# Designing a minibinder against a Methyloligella nucleoside triphosphate pyrophosphatase

The binder covers a mostly helical surface of the target, a nucleoside triphosphate pyrophosphatase from Methyloligella. A nonpolar patch of methionine, leucine, valine and alanine lies among glutamates and aspartates, bordered by loops. The binder is an 80-residue helical miniprotein.

Target sequence, possibly one domain of the enzyme: MTNIFQHNKPPLILASSSPTRAKLLNEVGLTFITESPGLDEGAMRQAVSGEKMLSPHDIAEVLARAKAEAVSDVAQNAYVIGADQVLALDDQIITKSANMEEARKVLLDLRGRAHQLHTAVALAKDGETIWSHTDISTLTMRQMSPEYIGHYLAAAGDQVLGSVGAYQVEGLGAQLFDKIEGSHFSVLGLPLLHLLAALRENGVIES

Starting binder: SRREELKEALLEVVRDFFEKRGVDFEAFRRDVEEVVDDPDFMPEAMRIVRRHFRENGIELKNRMYLSALLYAVRLRFARQ

All structures and outcomes here are computed predictions, and none is a laboratory measurement.

At the start, the binder's fourth helix sets M64, Y65, A68 and L69 against the nonpolar patch, while its R63, R76 and R79 form salt bridges with target D73, E51 and D58, respectively. Each variant is compared with the parent sequence, the best design so far, and its mutations are carried forward only if it comes out ahead. Mutations are always in the binder. They come in pairs, so an outcome belongs to both together.

## The flanks of the fourth helix

What does K61R+R76Q do? Binder K61 only grazes target G38, whereas binder R76 pairs with the charge of target E51. Predicted affinity falls sharply, and the variant has no reliable placement on the target. Glutamine is neutral, so loss of the salt bridge is a plausible cause.

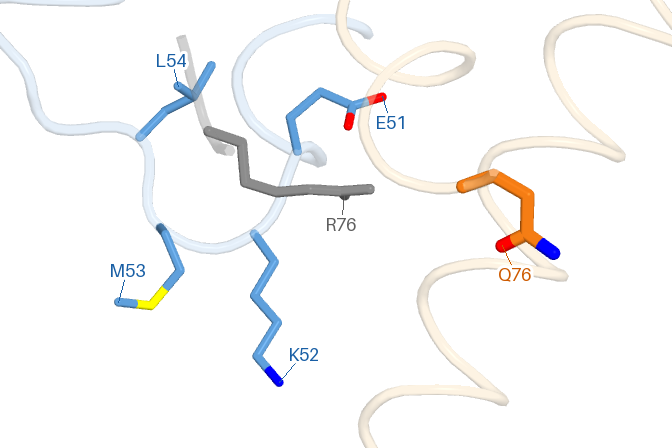
R76Q is laid onto the parent's pose near target E51, K52, M53 and L54, with the old side chain gray, the new one orange and the target's residues blue. The close-ups each come from a single predicted structure, whose polar contacts are dashed; a bond that most other predictions lack is treated as absent in the text.

How does K61G+R63L fare? It removes the lysine side chain near target G38 and replaces the arginine bridging to target D73. Computed binding goes down, and the bound arrangement becomes uncertain. Leucine cannot pair with aspartate and glycine tends to loosen helices, so either mutation could contribute.

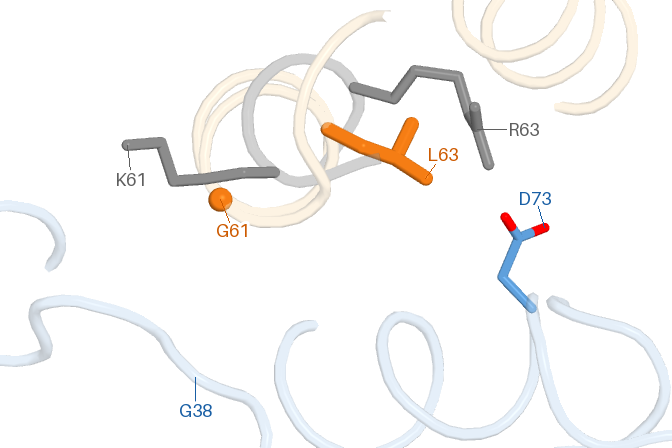
R63L and K61G are shown with target G38 and D73.

## The contact face of the fourth helix

What follows from L69W+L75I? The first leucine rests on target A47 and V48, the second on target D58. The predicted effect is strongly negative, with no dependable structure for the complex. Both positions stay nonpolar, which suggests a problem of shape, perhaps the bulk of tryptophan.

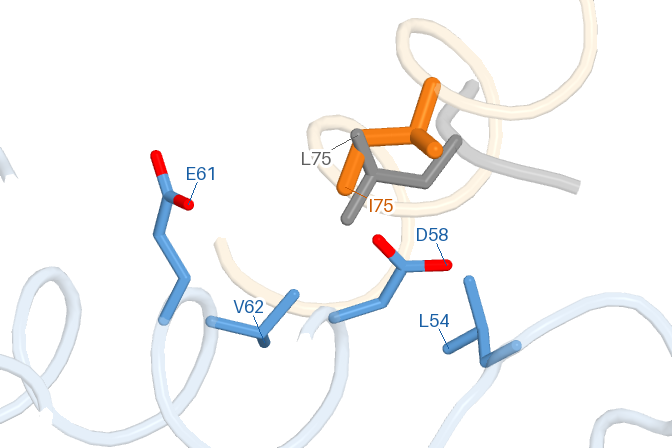
L75I appears beside target L54, D58, E61 and V62.

Where does Y65L+A72Q lead? Binder Y65 lies against target M44 and A47, and binder A72 sits against target E51. The variant comes out far behind in the prediction and cannot be placed with confidence. Leucine may cover the patch less well than a ring, or glutamine may need more room than is available.

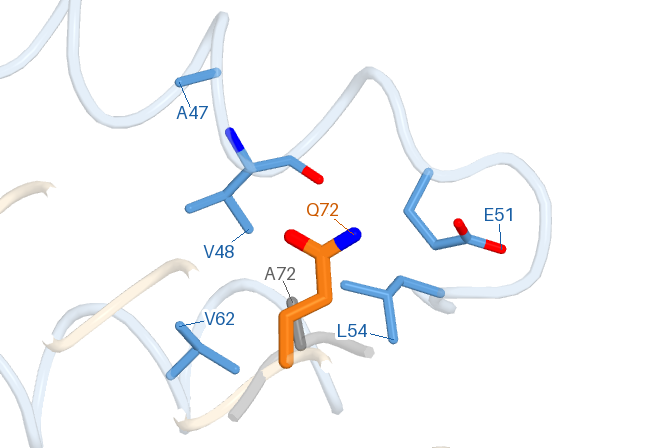
A72Q is shown among target A47, V48, E51, L54 and V62.

What happens with R76Q+Q80N? The arginine bridges to target E51, while the glutamine at the binder's tip just brushes target M53. Predicted affinity decreases greatly, and no clear binding position emerges. Since the tip contributes so little contact, the missing positive charge is the likelier explanation.

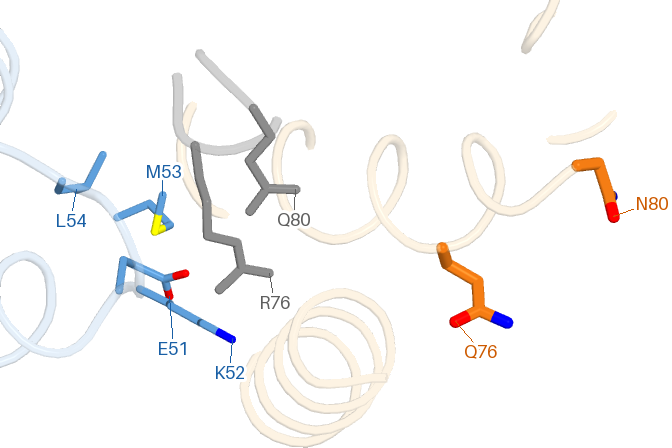
R76Q and Q80N are overlaid on the parent's pose beside target E51, K52, M53 and L54.

How does Y65W+R76A compare? It enlarges the ring lying on target M44 and A47 and shortens the side chain paired with target E51. Computed binding goes down steeply, leaving the complex poorly defined. Alanine cannot make the salt bridge, which could be enough to explain this, so the variant says little about tryptophan itself.

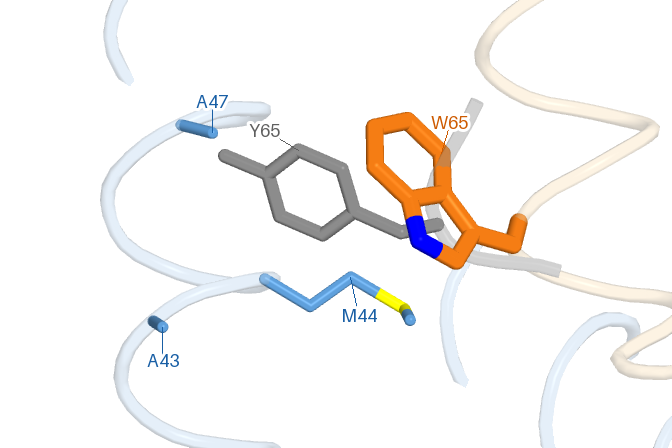
Y65W is superimposed on the parent's pose next to target A43, M44 and A47.

What comes of Y71H+R79Y? Binder Y71 hydrogen-bonds to target E61 and lies against target V62 and R65, while binder R79 forms a salt bridge with target D58. Predicted affinity rises sharply, and this variant becomes the parent sequence.

The histidine keeps the contacts with target V62 and R65 but hydrogen-bonds to target E69. The new tyrosine rests on target D58 and hydrogen-bonds to it, showing that a neutral donor can also partner an acid. The binder's third helix joins in, with R47 bridging to target E128 and R50 hydrogen-bonding to the backbone of target G127. Meanwhile, binder L60 loses target D73 and binder M64 loses target E69. The gain may reflect this broader seating as much as either new side chain.

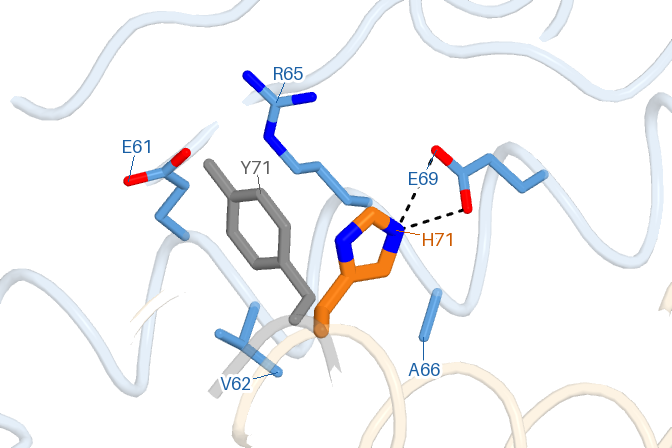
Y71H is shown with target E61, V62, R65, A66 and E69.

## The acidic rim

What is the effect of R63E+R76Y? In the new parent sequence, binder R63 only skims target A70 and V74, and binder R76 still pairs with target E51. The variant lands far behind in the prediction, without a trustworthy bound structure. The pair removes two positive charges and adds a negative one, which probably suits this acidic surface poorly.

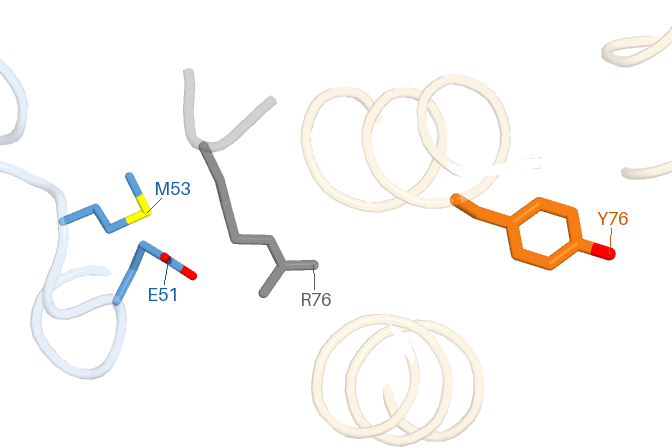
R76Y is laid onto the parent's pose beside target E51 and M53.

How does the interface respond to R76K+Y79L? The arginine holds the salt bridge to target E51, and the tyrosine hydrogen-bonds to target D58. Predicted affinity decreases. Lysine lies against target M53 without making the bridge, and leucine finds no lasting contact. Keeping the charge may be insufficient without arginine's reach and geometry, although the lost hydrogen bond could also account for the result.

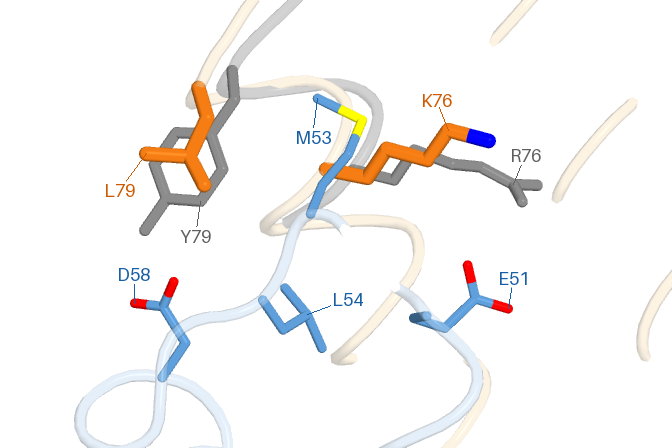
R76K and Y79L appear with target E51, M53, L54 and D58.

What does R47T+R50Y do on the third helix? Both arginines form salt bridges with target E128, and binder R50 also hydrogen-bonds to the backbone of target G127. Computed binding goes far down, and the binder's placement becomes unreliable. Neither replacement is charged, so the third helix probably loses its hold on this edge of the site.

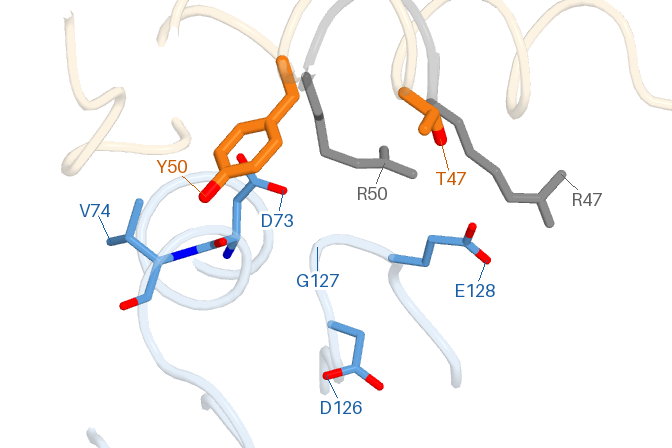
R50Y and R47T are overlaid on the parent's pose near target D73, V74, D126, G127 and E128.

And what of R50F+K61M? Binder R50 engages target G127 and E128, while binder K61 now has only a glancing contact with target L39. The predicted effect is heavily negative, with no convincing bound arrangement. Phenylalanine's side chain offers neither a charge nor a hydrogen-bond donor, a likely cost here, though the methionine's share is unknown.

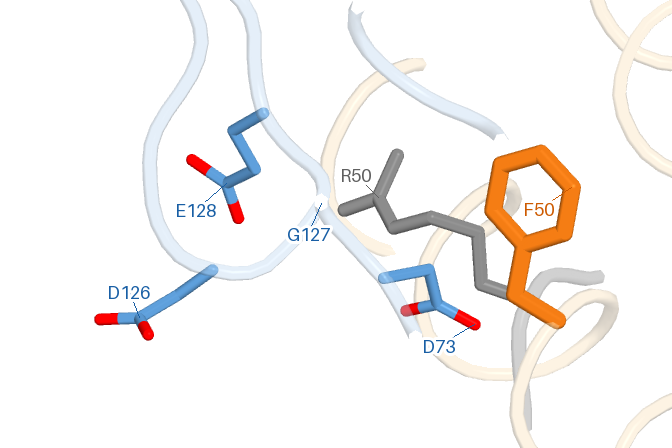
R50F is superimposed on the parent's pose beside target D73, D126, G127 and E128.

## The nonpolar patch and its neighbors

How does M64L+L69G turn out? The methionine lies among target P37, L39, K67 and A70, and the leucine covers target A47 and V48. Predicted affinity falls a long way. Binder L64 remains well surrounded, by target P37, M44, A66, K67 and A70, but binder G69 makes no persistent contact. Uncovering part of the patch and putting glycine in the helix seem the likelier causes.

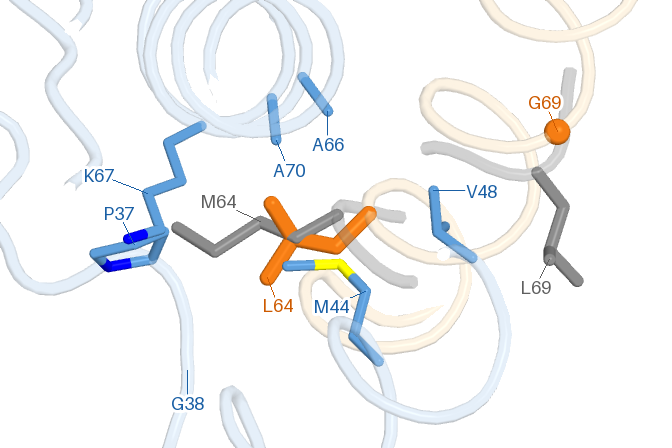
M64L and L69G are shown with target P37, M44, V48, A66, K67 and A70.

What results from A68T+H71F? The alanine sits against target M44, and the histidine touches target V62 and R65 while hydrogen-bonding to target E69. The prediction puts this variant far behind and leaves its position on the target unresolved. Phenylalanine cannot supply that hydrogen bond, and the branched threonine may crowd a close-fitting spot.

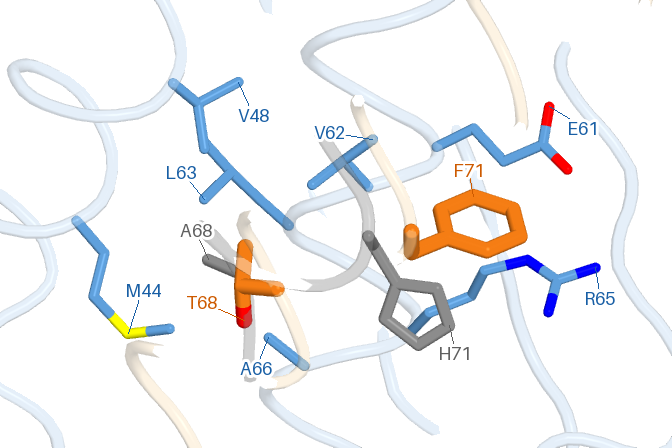
A68T and H71F appear among target M44, V48, E61, V62, R65 and A66.

Which way does L69F+R76D move the prediction? The leucine rests on target A47 and V48, and the arginine pairs with target E51. Computed binding goes down markedly. Phenylalanine keeps the leucine's partners, but aspartate only grazes target M53 and L54. Binder S67 gains a hydrogen bond to target E69, while binder L75 loses target L54. Reversing the charge near target E51 is the most plausible source of the loss.

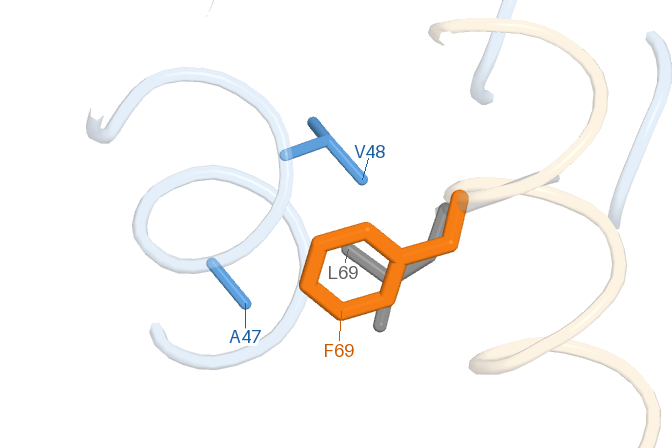
L69F is shown against target A47 and V48.

Does R21H+R63Q make a difference? Binder R21, on the first helix, has no regular contact with the target, and binder R63 lightly touches target A70 and V74. The predicted effect is negative. Neither new residue holds a contact, although binder S67 gains a hydrogen bond to target E69. The contacts do not explain this result.

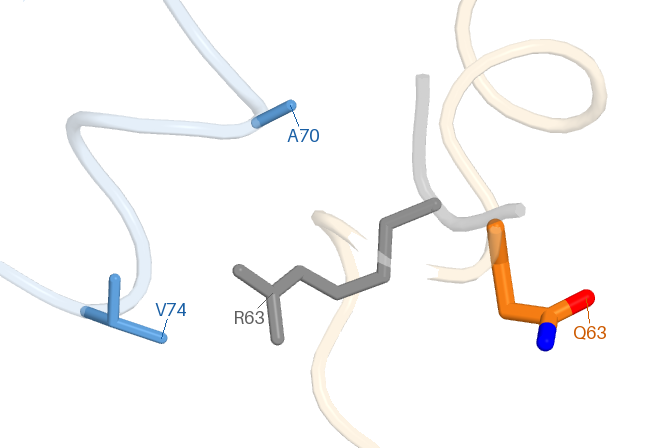
R63Q appears near target A70 and V74.

What happens when M64N+L69E puts polar groups on the patch? The methionine contacts target P37, L39, K67 and A70, and the leucine contacts target A47 and V48. Predicted affinity falls. Asparagine merely skims target L39 and M44, and glutamate hardly meets target A47 and V48, probably because nonpolar surfaces offer these groups nothing in exchange for water.

The binder also shifts. Its M46 meets target E128, and its R63 reaches target E69 and the backbone of target G127. In turn, binder R47 loses its bridge to target E128 and binder R50 leaves target G127.

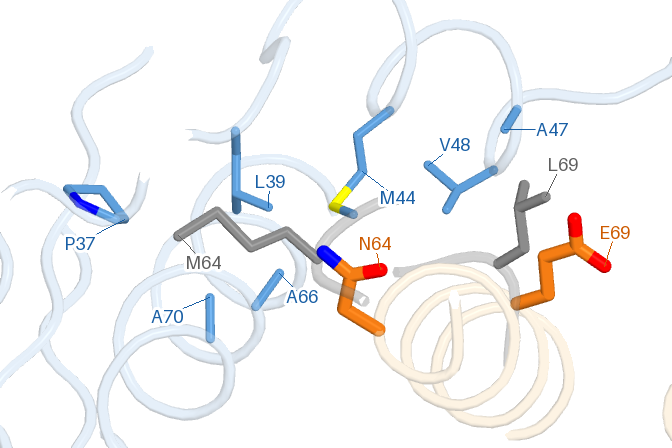
M64N and L69E are shown with target P37, L39, M44, A47, V48 and A70.

## The loops at either end of the site

How does L60F+A72G perform? The leucine lies against target P37 and A70, while the alanine now only brushes target V48, E51, L54 and V62. The variant comes out behind in the prediction. Phenylalanine keeps the leucine's partners and adds target V71, and glycine lightly touches target L54 and V62. Binder M64 gains target M44, but binder R54 loses target D73 and binder L75 loses target L54. Those losses, or a more flexible helix, may outweigh the added packing.

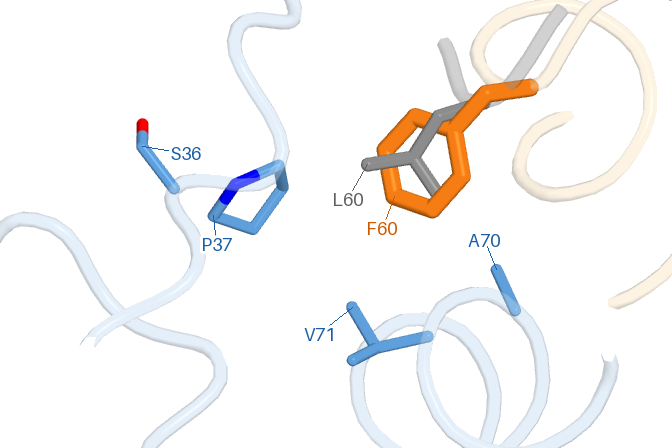
L60F appears beside target S36, P37, A70 and V71.

What does K61Y+L75V bring? The lysine scarcely reaches target L39, and the leucine rests on target L54, D58 and V62. Predicted affinity increases greatly, and both mutations pass into the parent sequence.

Tyrosine lies against target P37, L39 and M44, while valine keeps target L54 and D58 but no longer reaches target V62. Binder L60 gains target S36, and binder M64 trades target L39 for M44. A broad ring covering previously underused nonpolar surface is a likely reason for the gain, though its effect cannot be separated from the valine's.

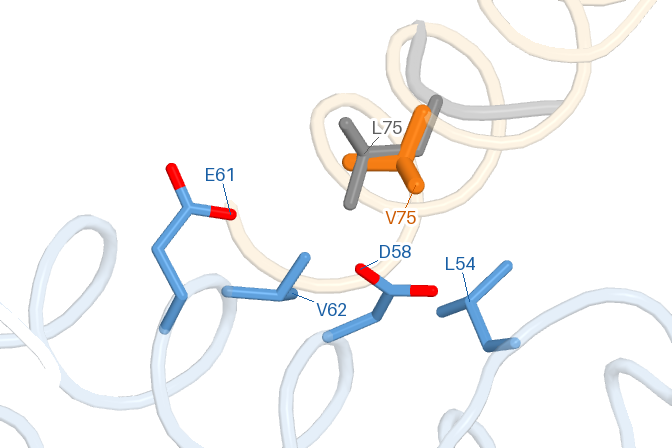
L75V is shown with target L54, D58, E61 and V62.

## The whole interface

The best design overall carries K61Y+Y71H+L75V+R79Y. It comes out far ahead of the starting binder in the prediction, and its interface is modelled with confidence.

Final binder: SRREELKEALLEVVRDFFEKRGVDFEAFRRDVEEVVDDPDFMPEAMRIVRRHFRENGIELYNRMYLSALLHAVRVRFAYQ

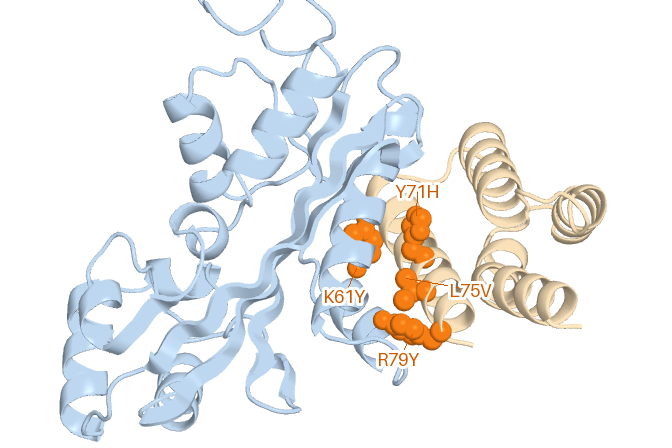
The whole final complex shows the target in pale blue and the binder in pale orange, with the side chains that differ from the start as orange spheres.

The predictions favor a helix that covers the target's nonpolar patch with hydrophobic and aromatic side chains. Binder L60, Y61 and M64 gather around target P37, binder Y65 and A68 meet target M44, and binder L69 covers target A47 and V48. Alanine remains the best-supported choice at binder positions 68 and 72, and valine is accommodated at 75.

Around this core, the predictions favor a partner for each exposed acid. Binder H71 and Y79 hydrogen-bond to target E69 and D58, respectively. Arginines supply the salt bridges, from binder R47 and R50 to target E128, binder R50 to target E69, binder R54 to target D73, binder R74 to target E61, and binder R76 to target E51. Every variant that replaces R76 lowers predicted affinity, even the one with lysine.

Because the mutations come in pairs, advice on single positions is an inference. With that limit, the predictions argue against removing the binder's rim arginines, placing polar residues at its positions 64 and 69, introducing glycine into its fourth helix, or giving its positions 71 and 79 side chains that cannot form hydrogen bonds.